# Design review: an antibody Fv against a core-binding domain protein

The target is a core-binding (CB) domain-containing protein from Pseudomonadota.

Target sequence: METNTTSAPPKKRLDQVRDKIRFKHYGLSTEDTDVSWIKQFILFNAKRHPTKMGAAEVERFLTYLATERHVSSSTQNQALSAILFLYRDVLAVQWPWLDGMVELRRSSAV

Starting Fv, numbered sequentially along each chain: VH: EVQLVQSGAEVKKPGESLKISCKGSGYTFTDYWIGWVRQMPGKGLEWMGMIYADFNVRYYSEKFKVQVTISADKSISTAYLQWSSLKASDTAMYYCARDIDEDGFGYKYWGQGTLVTVSS VL: DIVMTQTPLSLSVTPGQPASISCRSSQSLSLSLGWRPLHWYLQKPGQSPQLLIYEVSNRASGVPDRFSGSGSGTDFTLKISRVEAEDVGVYYCMQDVTSVATFGQGTKVEIK

Predicted structure:
């Protein structure tokens, strides 16, 4: 039996983020890792649009990863890097609090 | 099939405590936000707050954040709405609701409602 | 909190005629990445609310194509191209721009 499908489902919010990440990134494996962290960050914050979130939201998420999920500092740095990519490259914003987050990442590296 | 089943109607007096429940089934309970919505008799819908059980994170409407406590027990896939001291003005229908999917917003699935009546 | 104002608050429609409901927000709901944080619900008499339209214009599963949504910024519209008896109830818009959602006050649609 043959059937014709006429429409694709509407894009989900995080599919739109993934599309932008793919445009800005050059590696599929780094794309998937970044998408996963960004999805968790947004989900943790009640699916708020990233432009309605700031340093406090990022810090709470990283604290949750450290204290409740017991992830390593290396893994926390991966999550932070994905979030910084979201703001600086995907959203293309230059907010002062992002610079403070970059310094936090460097201080956590081993 | 996704279902949200709420606890039965309650008749209470002012000053009493109450905890009503919303049990989710047919999906992974910890993957979704559950919201609570009030509807006073003859009135419209009011968003009260929501919870994500896995993160144990909750958000409240400013109007309700000191009036109620939202909680969840993920071992039995159940969200709760709780008052420490009911007022007559708490008389309303209370709905729980779940988003359309993990990544989107829009309350696709609703409980049947719990009628709470507070009178002397 | 973002205030959502619906007009009209009540609407009496002859069967088969169109209906239009307006929803206005107290601040812009525009967001980047194509996010459109405005949704429509119908509550039929004696029932729980049901999702009609999500993200401004996407019909939820099982919603007839006579329902359509549009708008941007602060102004949004739900249209019913041909009202049927089963469309009776109260229609609500809802925004989720922040982690605190808000409903409009509702529009009651009746058949006359």
């Amino acid at each position: 039996m043959e059937t014709n499908t006429t429409s694709a489902p509407p894009k989900k919010r995080l599919d739109q983020v993934r599309d932008k990440i793919r445009f800005k990134h050059y590696g599929l494996s780094t794309e998937d890792t970044d998408v996963s962290w960004i999805k968790q960050f947004i989900l943790f914050n009640a699916k708020r649009h990233p432009t309605k979130m700031g340093a406090a939201e990022v810090e709470r998420f990283l604290t949750y990863l450290a204290t409740e999920r017991h992830v390593s500092s290396s893994t926390q740095n991966q999550a932070l890097s994905a979030i910084l990519f979201l703001y600086r490259d995907v959203l293309a914003v230059q907010w002062p609090w992002l610079d403070g987050m970059v310094e936090l990442r460097r201080s956590s590296a081993v | 099939e996704v279902q949200l089943v709420q606890s039965g109607a309650e008749v209470k007096k002012p000053g009493e405590s109450l905890k009503i429940s919303c049990k989710g089934s047919g999906y992974t309970f910890t993957d979704y936000w559950i919201g609570w919505v009030r509807q006073m008799p003859g009135k419209g819908l009011e968003w009260m707050g929501m919870i994500y059980a896995d993160f144990n994170v909750r958000y409240y409407s400013e109007k309700f954040k000191v009036q109620v406590t939202i909680s969840a027990d993920k071992s039995i896939s159940t969200a709760y709405l709780q008052w420490s001291s009911l007022k007559a003005s708490d008389t309303a229908m209370y709905y729980c609701a779940r988003d359309i999917d993990e990544d989107g917003f829009g309350y696709k699935y609703w409980g049947q409602g719990t009628l709470v009546t507070v009178s002397s | 909190d973002i205030v959502m104002t619906q007009t009209p608050l009540s609407l009496s429609v002859t069967p088969g005629q169109p209906a239009s409901i307006s929803c206005r927000s107290s601040q812009s709901l525009s967001l980047s990445l194509g996010w459109r944080p405005l949704h429509w619900y119908l509550q039929k008499p004696g029932q729980s609310p049901q999702l009609l339209i999500y993200e401004v214009s996407n019909r939820a599963s099982g919603v007839p194509d006579r329902f359509s949504g549009s708008g941007s910024g602060t102004d949004f519209t739900l249209k019913i191209s041909r009202v049927e008896a089963e469309d009776v109830g109260v229609y609500y818009c809802m925004q989720d721009v922040t982690s605190v959602a808000t409903f409009g006050q509702g529009t009651k649609v009746e058949i006359k």

All structures and binding changes here come from a computational model's assessment of each variant, not from measurement.

## 1. VH F105T

The VH F105T mutation is predicted to boost affinity for the target. In the starting design, this CDR-H3 phenylalanine rests against target R13. Threonine instead hydrogen-bonds to R13 and contacts target K47, suggesting that a small polar residue suits these basic neighbours. Elsewhere, VH E102 meets target K39 and VL L33 meets target Q16, while VL D96 loses its salt bridge to R13. This candidate becomes the incumbent.

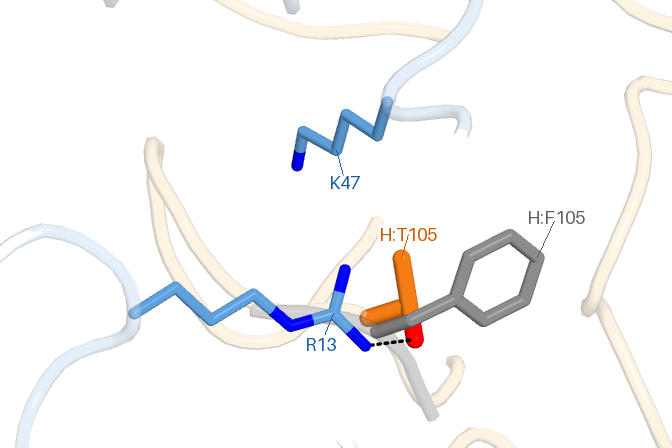
VH F105T, with the old side chain in gray, the new one in orange, and target R13 and K47 in blue. In every panel, a dashed line is a polar contact in that particular model; the text goes by what most predictions agree on, which may be fewer bonds.

## 2. VL S99G

The VL S99G variant is likely to bind the target more avidly than the incumbent. The CDR-L3 serine only grazes target A46 and R48, and glycine keeps just a marginal contact with A46. VL W35 also loses its hydrogen bond to the backbone of target R13. The contacts do not explain the gain, although glycine may relieve crowding or allow a better loop shape. The replacement is carried forward.

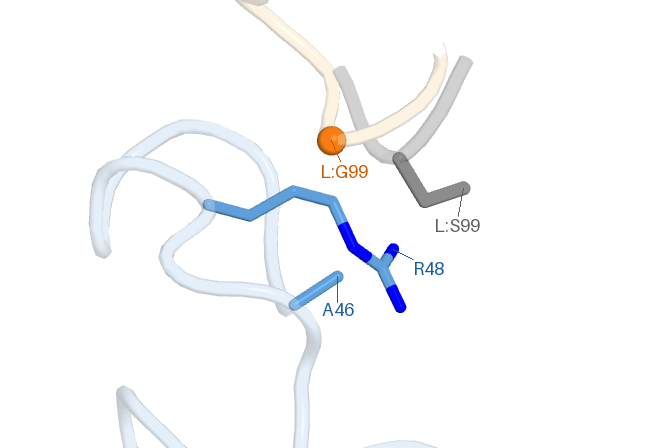
VL S99G beside target A46 and R48.

## 3. VL L31K

For VL L31K, the prediction is a large loss of affinity. The CDR-L1 leucine lies against target H49, whereas the lysine variant cannot be placed reliably on the target, leaving its contacts unknown. A positive charge may be a poor substitute for a nonpolar surface at so basic a site. The incumbent stays.

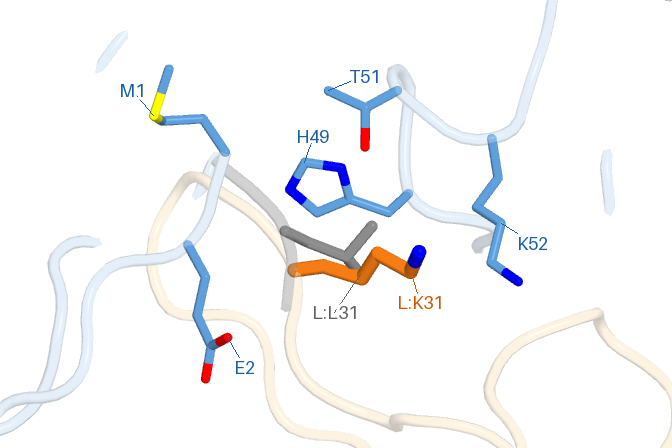
VL L31K with target M1, E2, H49, T51 and K52.

## 4. VL L33I

VL L33I yields a binder expected to grip the target far less firmly than the incumbent. Leucine at this CDR-L1 position reaches target Q16, V90 and L91, but isoleucine retains only L91. The two side chains have the same size and similar hydrophobicity, so shape is the probable cause: branching next to the backbone seems to leave part of the patch uncovered. Leucine is retained.

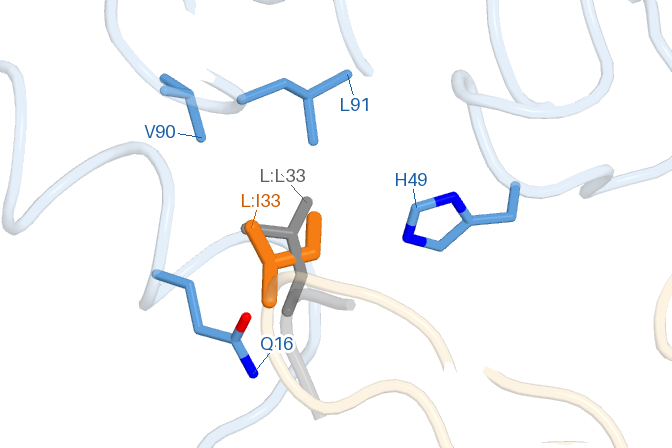
VL L33I with target Q16, H49, V90 and L91.

## 5. VH G104Y

The VH G104Y mutation leaves predicted affinity about where it is. Both residues hydrogen-bond to target K47 through the CDR-H3 backbone. Tyrosine also lies against target K12 and R13 and bonds to the backbone of target K11, while VH D101 gains a salt bridge to K12. Losses may offset these additions, since VH W33 no longer packs against target L43 and K47, and VL L33 leaves target Q16. The candidate is not adopted.

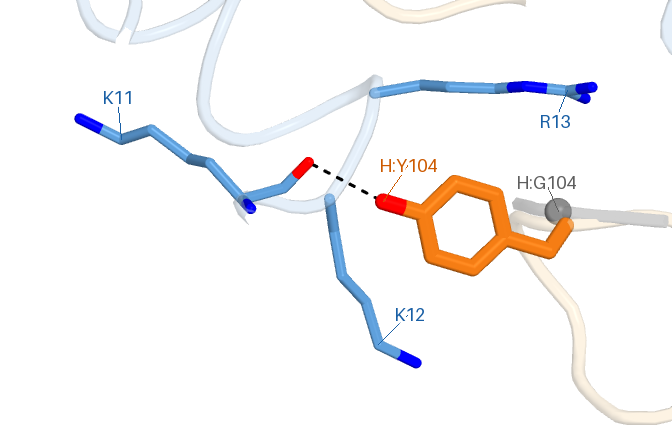
VH G104Y near target K11, K12 and R13.

## 6. VL G99L

The VL G99L variant is expected to bind much less avidly than the incumbent. Glycine just brushes target A46, and with leucine the model finds no dependable binding arrangement. There are no new contacts to interpret, but the result fits the earlier preference for glycine over serine: this part of CDR-L3 may have little room for a side chain. Glycine stays.

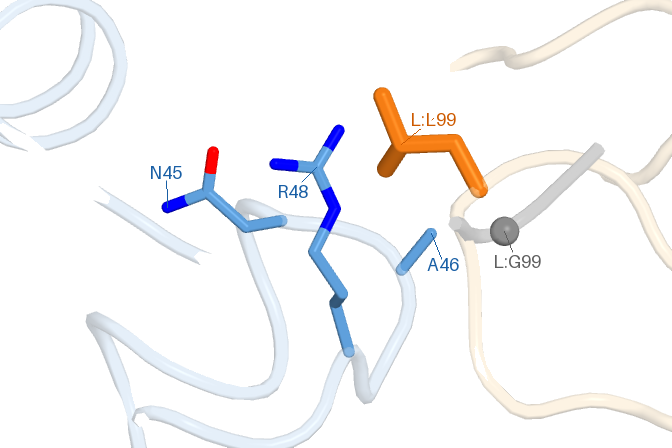
VL G99L with target N45, A46 and R48.

## 7. VH Y59P

VH Y59P comes out at roughly equal predicted affinity. The CDR-H2 tyrosine covers target N45 and A46, while proline makes only a glancing contact with A46. Tolerance of both a lost aromatic ring and a constrained backbone suggests that this packing contributes little. With no advantage from proline, the incumbent keeps tyrosine.

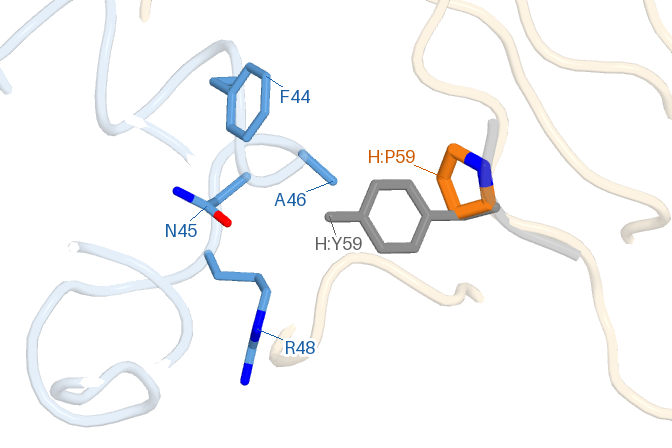
VH Y59P alongside target F44, N45, A46 and R48.

## 8. VH G104A

VH G104A gives a binder modelled to hold the target about as firmly as the incumbent. Alanine preserves the backbone hydrogen bond to target K47. VL W35 gains a bond to the K47 backbone, while packing is lost between VH W33 and target L43 and K47, and between VH E102 and target K39. Glycine, alanine and tyrosine fare alike, so the backbone probably matters most here. The incumbent is unchanged.

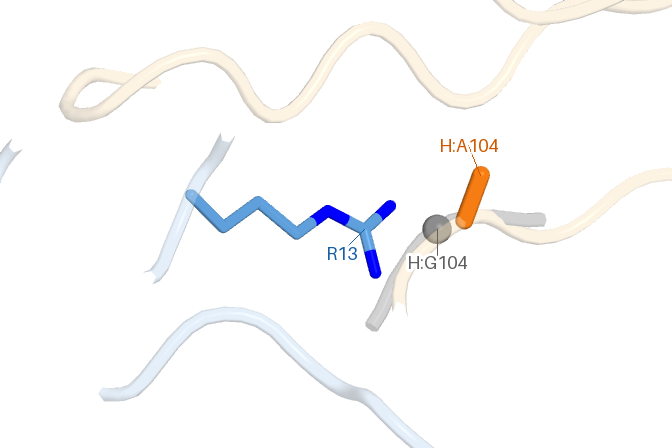
VH G104A next to target R13.

## 9. VL G99W

The VL G99W mutation severely compromises predicted affinity. Where glycine scarcely reaches target A46, tryptophan bonds to the backbone of target N45 and spreads across target R48, K52, M53 and E57. Meanwhile, VH W33 loses its packing against target L43 and K47, and VH F55 also loses L43. The bulky ring may win its local contacts by displacing VH from more valuable ones. Glycine is kept.

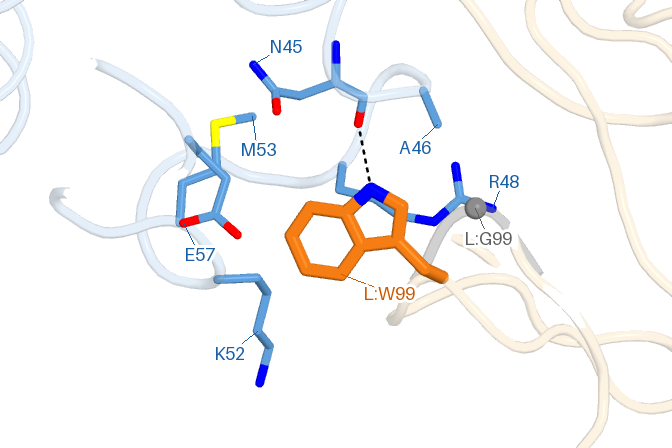
VL G99W with target N45, A46, R48, K52, M53 and E57.

## 10. VL P37Y

The VL P37Y variant is predicted to bind about as well as the incumbent. The CDR-L1 proline hardly engages target R13, whereas tyrosine contacts both R13 and target H49 and bonds to the H49 backbone. Other hydrogen bonds appear, including one from VL W35 to target Q16. However, VL S32 loses its side-chain bond to H49 and VL L33 loses Q16, which may cancel the benefit. Proline remains.

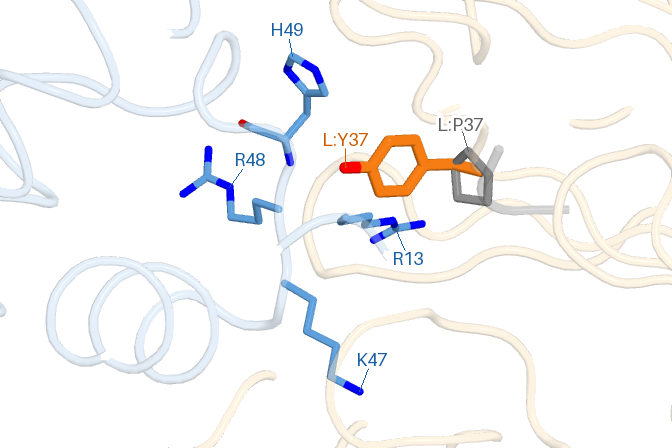
VL P37Y with target R13, K47, R48 and H49.

## 11. VH F55Q

VH F55Q brings a large drop in computed affinity. The CDR-H2 phenylalanine sits on a hydrophobic patch formed by target L43, F44 and Y64. Glutamine still touches F44 and Y64 and adds a hydrogen bond to Y64, but both it and VH W33 lose their packing against L43. A polar bond apparently cannot make up for the ring's coverage of this surface. The replacement is dropped.

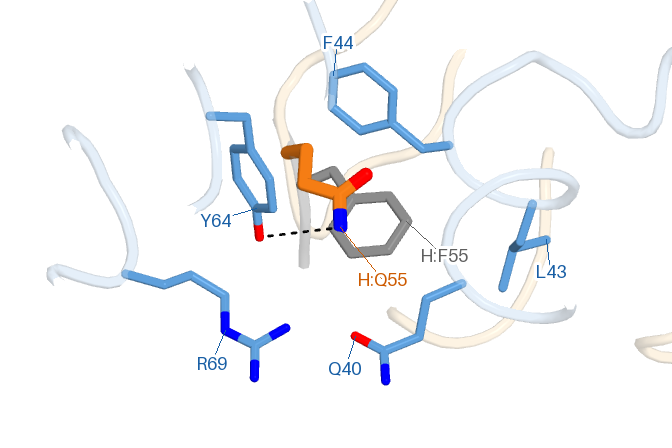
VH F55Q with target Q40, L43, F44, Y64 and R69.

## 12. VL S32I

VL S32I yields a binder whose predicted grip is far weaker than the incumbent's. This CDR-L1 serine hydrogen-bonds to target H49 through both its backbone and its hydroxyl. Isoleucine keeps the backbone bond and packs against target H49, T51 and L91, but its side chain cannot hydrogen-bond. The missing hydroxyl, the added bulk or both probably outweigh the extra packing. Serine stays.

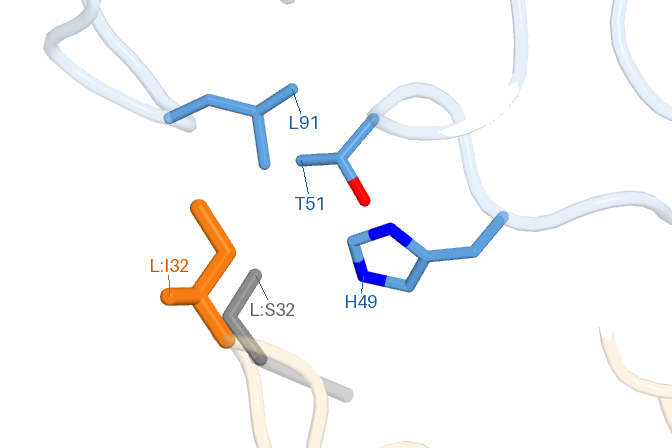
VL S32I beside target H49, T51 and L91.

## 13. VH D101I

The VH D101I mutation is expected to reduce affinity. The CDR-H3 aspartate bonds through its backbone to target K47, while isoleucine contacts target P10 instead. Neighbouring VH E102 also loses its backbone bond to K47, although VH D103 gains contacts with target K12 and R13. The loop appears to loosen its hold on K47, and removing an acid near this basic surface may add to the cost. Aspartate is retained.

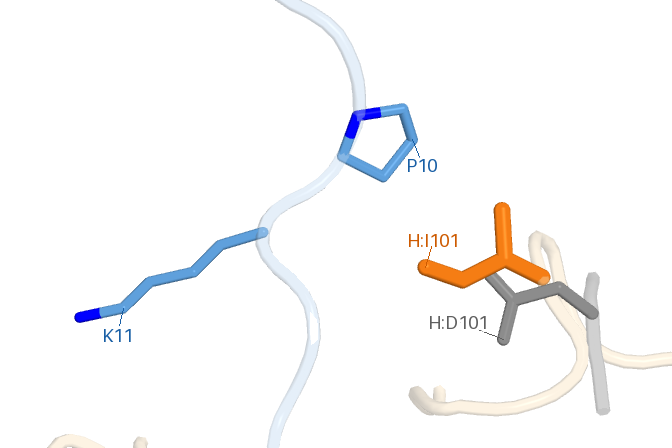
VH D101I near target P10 and K11.

## 14. VH E102V

The VH E102V variant is predicted to bind less avidly than the incumbent. Glutamate at this CDR-H3 position lies along target K39 and forms a salt bridge with it. Valine gives up both interactions while preserving the backbone bond to target K47, which points to the long acidic side chain as the useful feature. The incumbent stands.

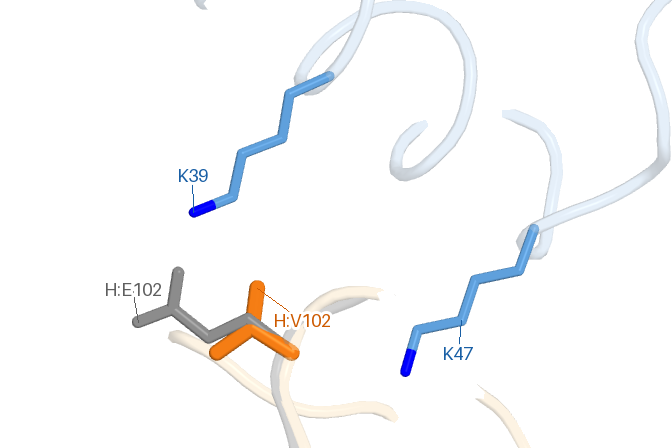
VH E102V with target K39 and K47.

## 15. VH W33Y

VH W33Y produces a gain in predicted affinity. The CDR-H1 tryptophan packs against target L43, A46 and K47 and hydrogen-bonds to the L43 backbone. Tyrosine keeps all of this and adds a bond to the A46 backbone, while VH Y59 gains one to the backbone of target F44. A smaller ring, with a hydroxyl that can both donate and accept, may fit better where the target's helix gives way to a loop. This candidate becomes the incumbent.

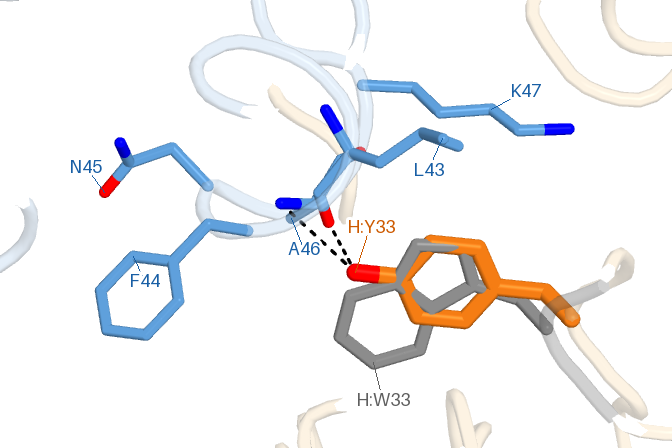
VH W33Y with target L43, F44, N45, A46 and K47.

## 16. VL V97L

VL V97L yields a binder expected to grip about as firmly as the incumbent. The CDR-L3 valine only skims target H49, and the longer leucine reaches target K52. Contact with a flexible lysine side chain may be worth too little to shift the outcome. Valine is kept.

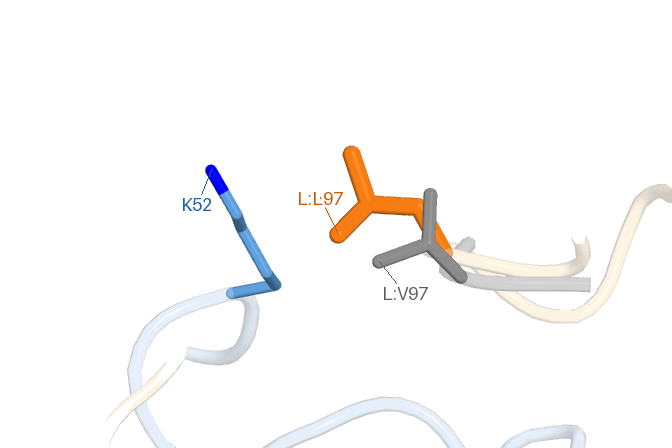
VL V97L next to target K52.

## 17. VL L31N

The VL L31N mutation lowers predicted affinity. Like leucine, asparagine rests against target H49, and it adds a hydrogen bond there. VL L33 gains a backbone bond to H49, but VL S32 loses its bonds to that residue, and VH D54 loses its backbone bond to target R69. The rearranged network seems less favourable. Together with the lysine result, this suggests that a nonpolar residue helps seat CDR-L1. Leucine stays.

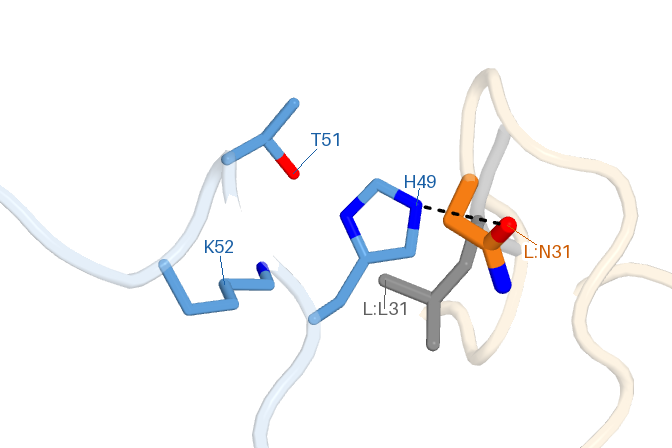
VL L31N with target H49, T51 and K52.

## The best design and what the target wants

The best candidate overall is VH W33Y + VH F105T + VL S99G. It is predicted to bind far better than the starting design, and its interface is modelled with confidence.

Final sequence: VH: EVQLVQSGAEVKKPGESLKISCKGSGYTFTDYYIGWVRQMPGKGLEWMGMIYADFNVRYYSEKFKVQVTISADKSISTAYLQWSSLKASDTAMYYCARDIDEDGTGYKYWGQGTLVTVSS VL: DIVMTQTPLSLSVTPGQPASISCRSSQSLSLSLGWRPLHWYLQKPGQSPQLLIYEVSNRASGVPDRFSGSGSGTDFTLKISRVEAEDVGVYYCMQDVTGVATFGQGTKVEIK

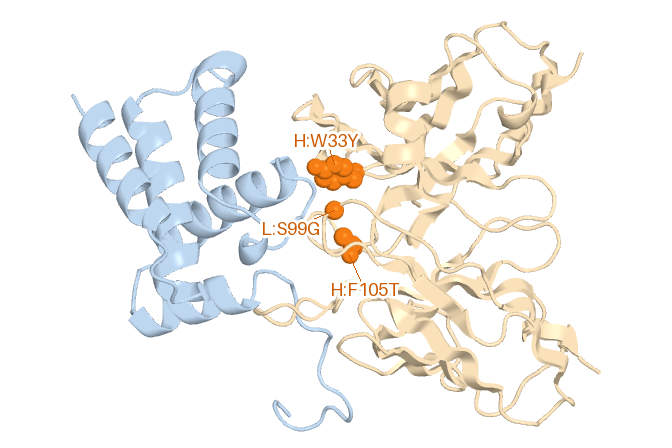
The whole final complex, with the target in pale blue, the binder in pale orange and the side chains that differ from the start as orange spheres.

The predictions favour aromatic residues over the target's L43, F44 and Y64 patch and the adjoining loop. Phenylalanine does much better than glutamine at VH 55, and tyrosine improves on tryptophan at VH 33, where it combines packing with bonds to the target backbone.

Against the target's basic residues, they favour an acidic, polar CDR-H3. VH E102 pairs with target K39, VH T105 bonds to target R13, and the backbones of VH D101, E102 and G104 hold target K47. The hydrophobic alternatives tried at VH 101, 102 and 105 all fare worse. Salt bridges from VH D99 to target K47, VH D54 to target R69 and VL E55 to target R13 also appear in the final model, as does broad packing by VL W35, but no replacement tests these residues.

Around target H49 and L91, the modelled preference is for leucine at VL 31, serine at VL 32 and leucine at VL 33, where even isoleucine is costly. VL 99 does best as glycine, and large side chains there are best avoided.

VH 59, VH 104, VL 37 and VL 97 tolerate the replacements tried without a clear predicted benefit. Added contacts alone are a poor guide on this target: the predictions favour changes that leave the L43 packing, the hold on K47 and the H49 hydrogen bonds in place.